Student: The target is a zinc ribbon domain-containing protein from Bacteroidaceae.

Target sequence: MDIDNEKKYCQSCGMPLDIEGISEYGTNSDGTLNQEFCSCCLNSGKYLFDFSMEYLIYLWGLFPDSYNQIAGTNYKSEELRNVLSDRLPNLKRWKQKIRH

Starting binder: NPDDEGLPPAERKRRYRERRRRIFLYMERVGDRDAIETNEAIAEIARALGSARGRRIERAAREKVRIYKESLAEVERLLAQ

Tutor: The structures here are computed, and every effect on binding is a prediction drawn from them, not a measurement.

Student: What does K13→H + I23→H do to the binder in the first trial?

Tutor: Predicted affinity decreases sharply. In the starting design, our baseline, binder K13 rests against target I22, and binder I23 against target W60, S66 and I70. The variant has no reliable placement on the target. A polar ring may suit that largely hydrophobic patch less well than isoleucine, but either substitution could be responsible.

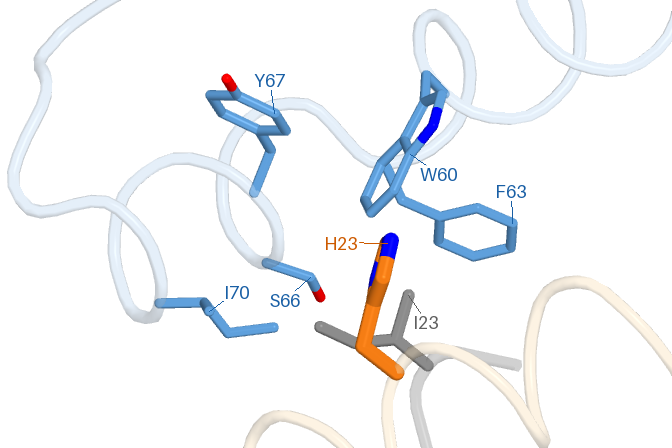
Binder I23→H is shown near target W60, F63, S66 and I70, with the old side chain gray, the new one orange and target residues blue. Only one of the repeated predictions is pictured each time, with dashes for its possible hydrogen bonds; the discussion ignores those that don't recur across predictions.

Student: What about Y16→L + F24→Q?

Tutor: The pair is predicted to impair binding severely, and the pose becomes uncertain. Both aromatic rings lie on the binder's first helix: Y16 covers target I19, I22 and I70, while F24 meets target C13, C40, C41 and F49. Leucine is smaller and glutamine polar, so the loss of nonpolar surface is a plausible cause.

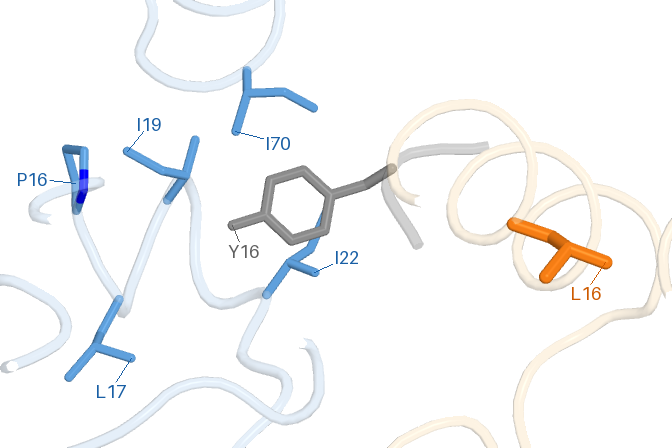
Binder Y16→L is overlaid on the baseline pose, near target I19, I22 and I70.

Student: How does M27→I + G31→Y fare?

Tutor: It comes out behind in the prediction. Binder I27 keeps methionine's contacts with target L59, W60 and F63 and adds F51. Binder Y31 lies against target F51 and Y55, which glycine only grazes. These gains don't explain the decline, and the baseline stays.

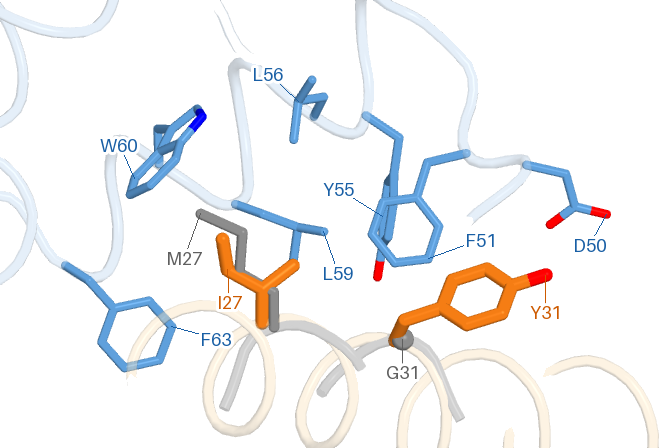
Binder M27→I + G31→Y is shown with target F51, Y55, L59, W60 and F63.

Student: And D34→V?

Tutor: This substitution is predicted to be very harmful. Binder D34, on the first helix, hydrogen-bonds to target Y55, and with valine no dependable pose emerges. Valine's side chain cannot form that bond, which suggests a valuable polar anchor here.

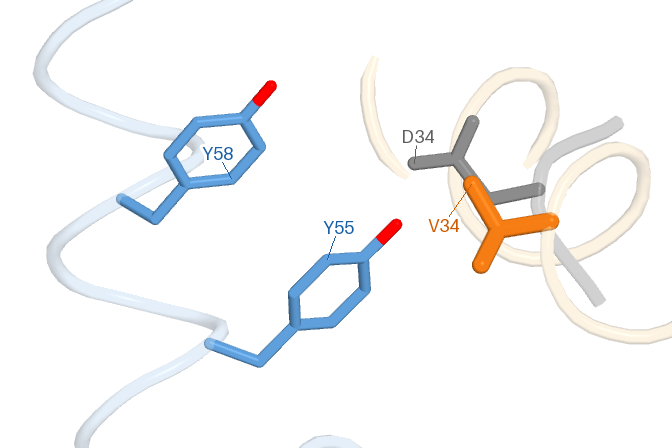
Binder D34→V is shown beside target Y55 and Y58.

Student: What happens with Y16→R + R20→I?

Tutor: Predicted affinity is about unchanged, so the baseline stays. Binder R16 keeps only target I19 from tyrosine's partners. Binder I20 retains target M15 and C40 and gains I70, but gives up C38 and the hydrogen bond to the P16 backbone. Binder R19 also leaves target Q69. The new hydrophobic contact may offset some of these losses.

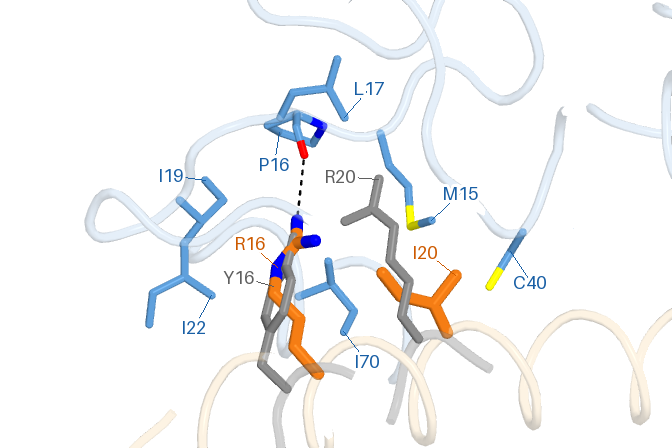
Binder Y16→R + R20→I is shown with target M15, P16, I19, I22, C40 and I70.

Student: Suppose we take R20→K + I23→K?

Tutor: That falls far behind in the prediction, with no trustworthy pose. Lysine keeps the charge of binder R20 but may not reproduce its bond to the target P16 backbone. Since the previous trial tolerates losing that bond, I suspect position 23 more, where a charge would face target W60 and I70. The pair cannot settle it.

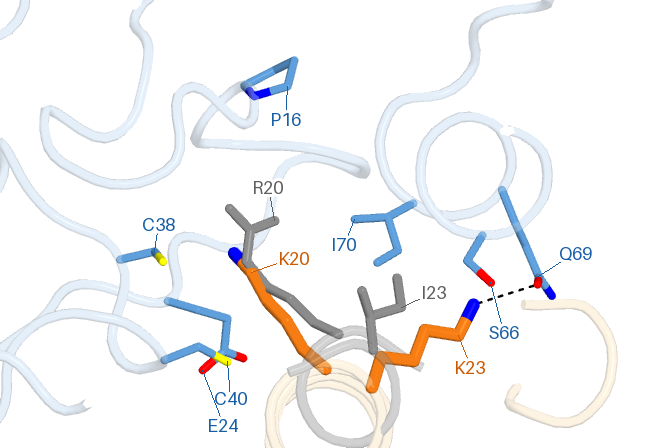
Binder R20→K + I23→K is shown with target P16, C38, C40, S66 and I70.

Student: What does M27→F do alone?

Tutor: Predicted affinity increases, and this becomes the baseline. Binder F27 keeps target L59, W60 and F63 and also reaches F51 and L56. A large nonpolar side chain seems to suit this hydrophobic cluster, even though binder R20 loses target C40 and binder I23 loses target I70.

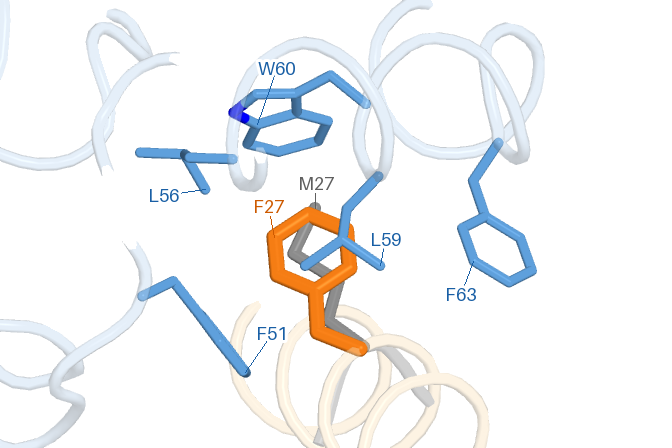
Binder M27→F is shown among target F51, L56, L59, W60 and F63.

Student: What about A43→V on that baseline?

Tutor: It is predicted to be harmless, but offers no gain and is not kept. Neither residue at this position on the binder's first helix makes lasting contact with the target.

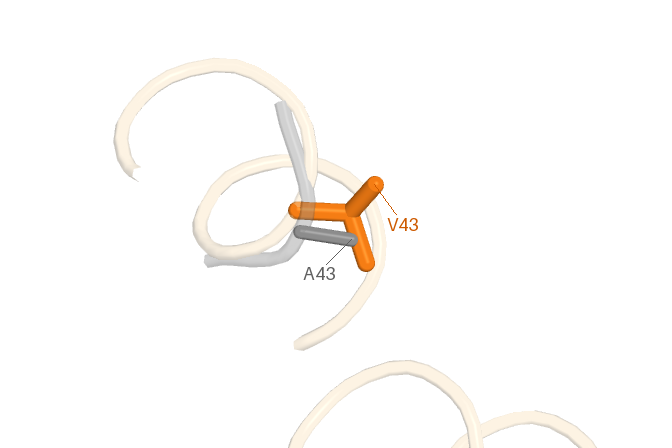
Binder A43→V is shown, with no target residue close enough to draw.

Student: And Y68→N, on the second helix?

Tutor: Predicted affinity drops steeply. Neither side chain steadily touches the target, so direct contacts don't explain it. Elsewhere, binder I23 gains target F63, binder F24 gains target W60, and binder N1 loses a backbone hydrogen bond to target E20. Perhaps the tyrosine supports the binder's own fold.

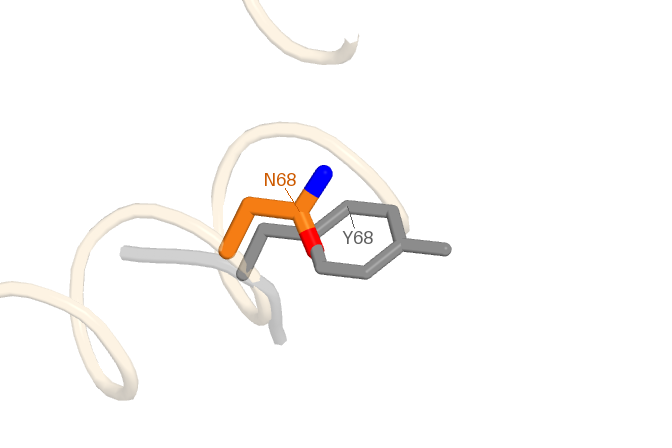
Binder Y68→N is shown with the old binder overlaid on the new pose and no target residue within drawing range.

Student: How about V30→Y + V75→I?

Tutor: Together they are predicted to impair binding. Binder V30 touches target L59, L62 and F63. Tyrosine keeps the leucines but trades F63 for packing and a hydrogen bond with target Y58. Binder position 75 makes no steady target contact either way. The bond from binder D34 to target Y55 disappears, which may be the cost.

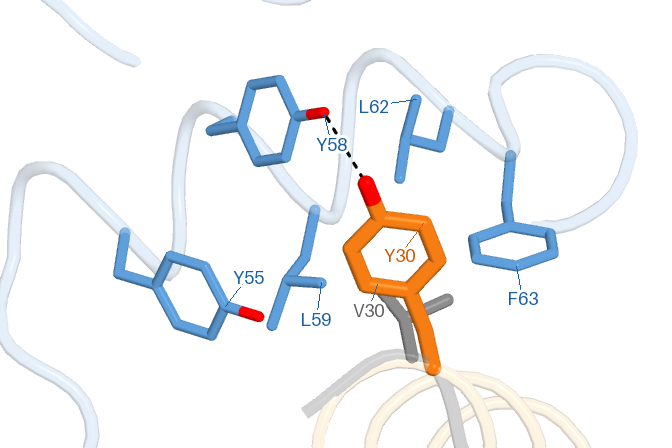
Binder V30→Y is shown with target Y55, Y58, L59, L62 and F63.

Student: What comes of D3→N + I23→S?

Tutor: Predicted affinity decreases. Binder D3, in a loop, only brushes target Q69, and asparagine has no stable contact. At binder position 23, serine keeps target W60 but loses S66. A small polar side chain probably fills that space poorly, although its effect is not isolated.

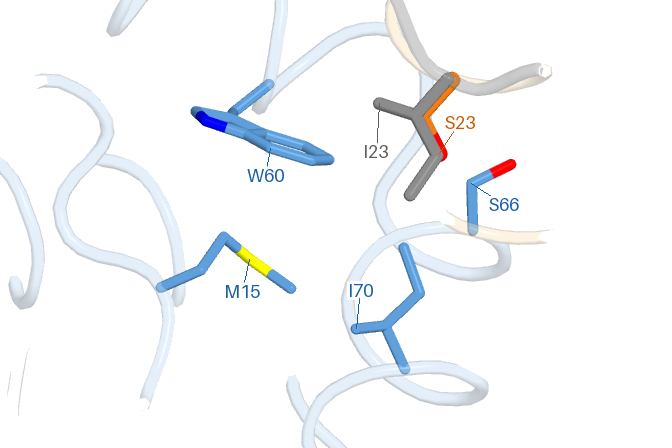
Binder I23→S is shown with target M15, W60, S66 and I70.

Student: And D32→T?

Tutor: The prediction is essentially level, and the baseline stays. Neither side chain at binder position 32 engages the target consistently, so the charge seems dispensable in this pose.

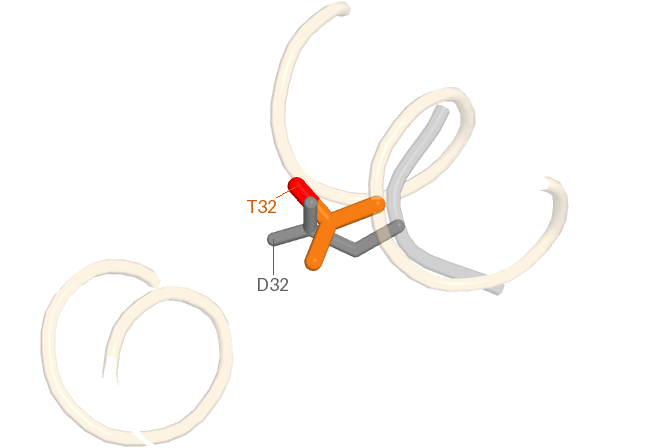
Binder D32→T is shown, with no target residue near enough to include.

Student: What happens with F27→L?

Tutor: It is predicted to be harmless, though F27 stays. Binder L27 holds target L59, W60 and F63 while giving up F51 and L56. Binder R20 regains target C40, I23 regains target I70, and Y16 bonds to that isoleucine's backbone. Against this, binder N1 and R20 lose their hydrogen bonds, and F24 leaves target C41. So an aromatic ring at 27 seems unnecessary, and its longer reach cannot fully explain the earlier gain.

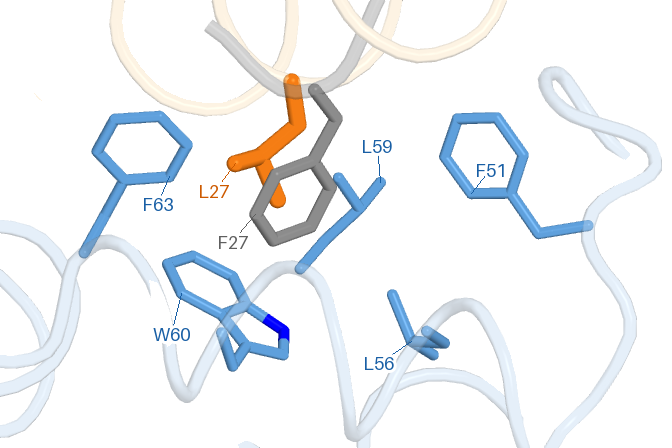
Binder F27→L is shown among target F51, L56, L59, W60 and F63.

Student: What does V75→I do by itself?

Tutor: Predicted affinity holds about steady, and the substitution is not kept. This position on the binder's second helix still has no lasting target contact. That points to V30→Y as the likelier cause of the decline when the two are paired.

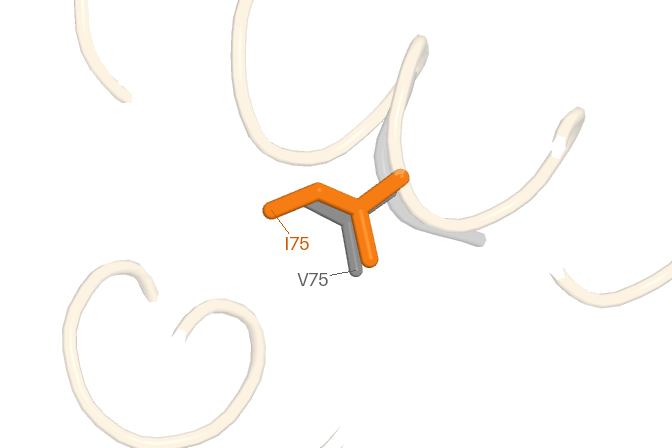
Binder V75→I is shown, with no target residue close enough to appear.

Student: How does Y16→R + E28→W turn out?

Tutor: The pair is predicted to be very harmful. Binder Y16 lies against target I19, I22, E24 and I70, whereas arginine just skims E20. Binder E28 only grazes target F51, while tryptophan contacts F49, F51 and L56 and bonds to the C40 backbone.

The pose shifts. Binder I23 and F24 gain contacts, but N1 and R12 lose their links to target E20, and K13 leaves target I22. Since R16 is tolerated alongside I20, it may be the bulky tryptophan, or this particular combination, that pulls that end of the helix away.

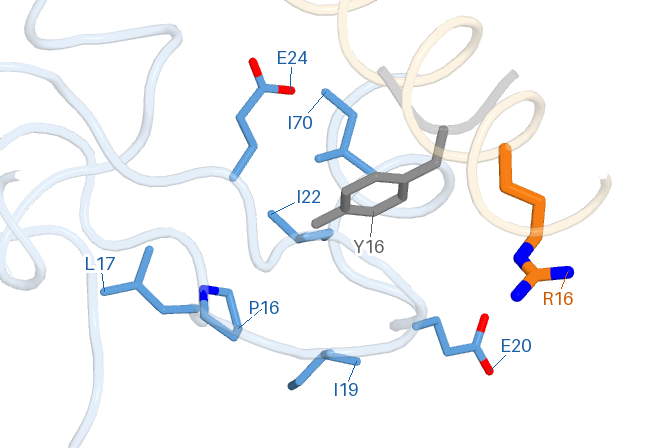
Binder Y16→R is shown with target I19, E20, I22, E24 and I70.

Student: What about I23→L + G31→M?

Tutor: It comes out roughly even in the prediction and is not adopted. Binder L23 adds target F63 and I70 to W60 and S66. Binder M31 reaches target F49, F51, Y55 and L59, where glycine scarcely meets Y55. Binder F27 loses target F51, however. Both hydrophobic side chains appear to fit, but more contacts need not raise predicted affinity.

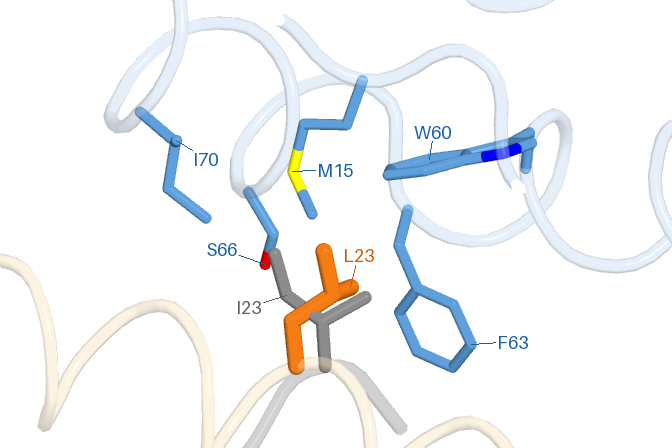
Binder I23→L is shown with target W60, F63, S66 and I70.

Student: And K69→R?

Tutor: Predicted binding is much the same, so the baseline stays. The swap preserves a positive charge on the binder's second helix, and neither residue has a steady partner on the target.

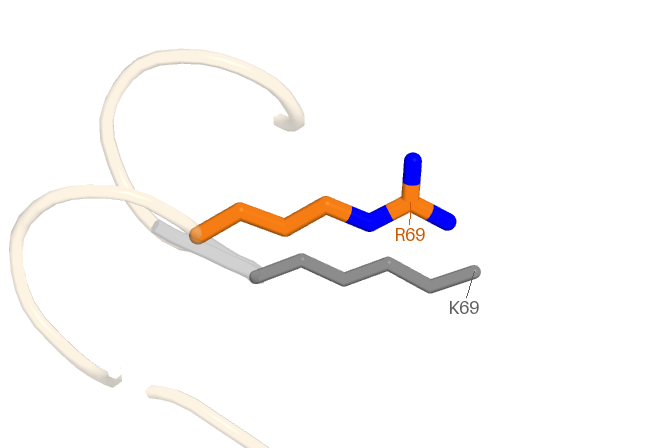
Binder K69→R is shown, with no target residue in drawing range.

Student: What does E28→L + V30→Y do?

Tutor: This pair is predicted to improve binding and becomes the baseline. Binder L28 settles against target F49, a likely better match for that nonpolar surface than glutamate. Binder Y30 keeps all of valine's partners, target L59, L62 and F63, and D34 retains its bond to target Y55, unlike in the earlier Y30 trial.

The pose shifts. Binder Y16 bonds to the target I70 backbone, and binder I23 trades target W60 for Q69 and I70. Binder N1 loses target E20, and binder R19 loses target Q69. Leucine may enable a pose that suits the tyrosine, but neither substitution is tested alone.

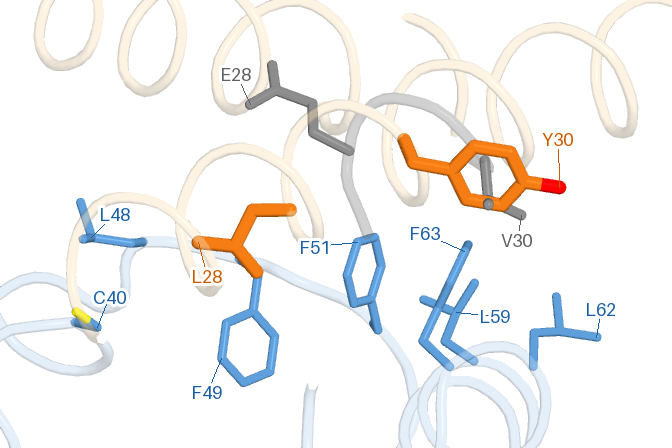
Binder E28→L + V30→Y is shown with target F49, F51, L59, L62 and F63.

Student: Which design is best overall?

Tutor: The one carrying M27→F + E28→L + V30→Y. It comes out far ahead of the start in the prediction, with a confidently modeled interface.

Final binder: NPDDEGLPPAERKRRYRERRRRIFLYFLRYGDRDAIETNEAIAEIARALGSARGRRIERAAREKVRIYKESLAEVERLLAQ

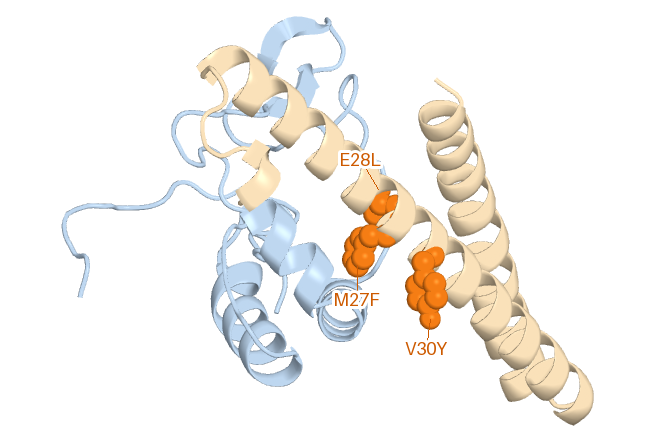
The whole final complex is shown with the target pale blue, the binder pale orange and the side chains that differ from the start as orange spheres.

Student: So what does this target want from a binder?

Tutor: The predictions favor a helix with a hydrophobic face and polar anchors toward its ends. At the center, binder position 27 takes phenylalanine or leucine against target L59, W60 and F63. Beside it, they favor isoleucine or leucine at 23, and L28 together with Y30. Binder Y16 against target I19, I22 and I70, and binder F24 against target C13, C40 and W60, are worth keeping, though the evidence comes from paired substitutions.

At one end, binder R12 and R17 form salt bridges with target E20 and E24, though neither is varied. At the other, the predictions favor keeping binder D34 bonded to target Y55. They also favor binder Y68, which in the final pose lies against target D50 and F51.

They disfavor valine at binder position 34 and asparagine at 68. With less certainty, they argue against polar or charged side chains at 23, glutamine at 24, tryptophan at 28, and Y30 without L28. Extra bulk at 31 brings no predicted gain in the pairs tried.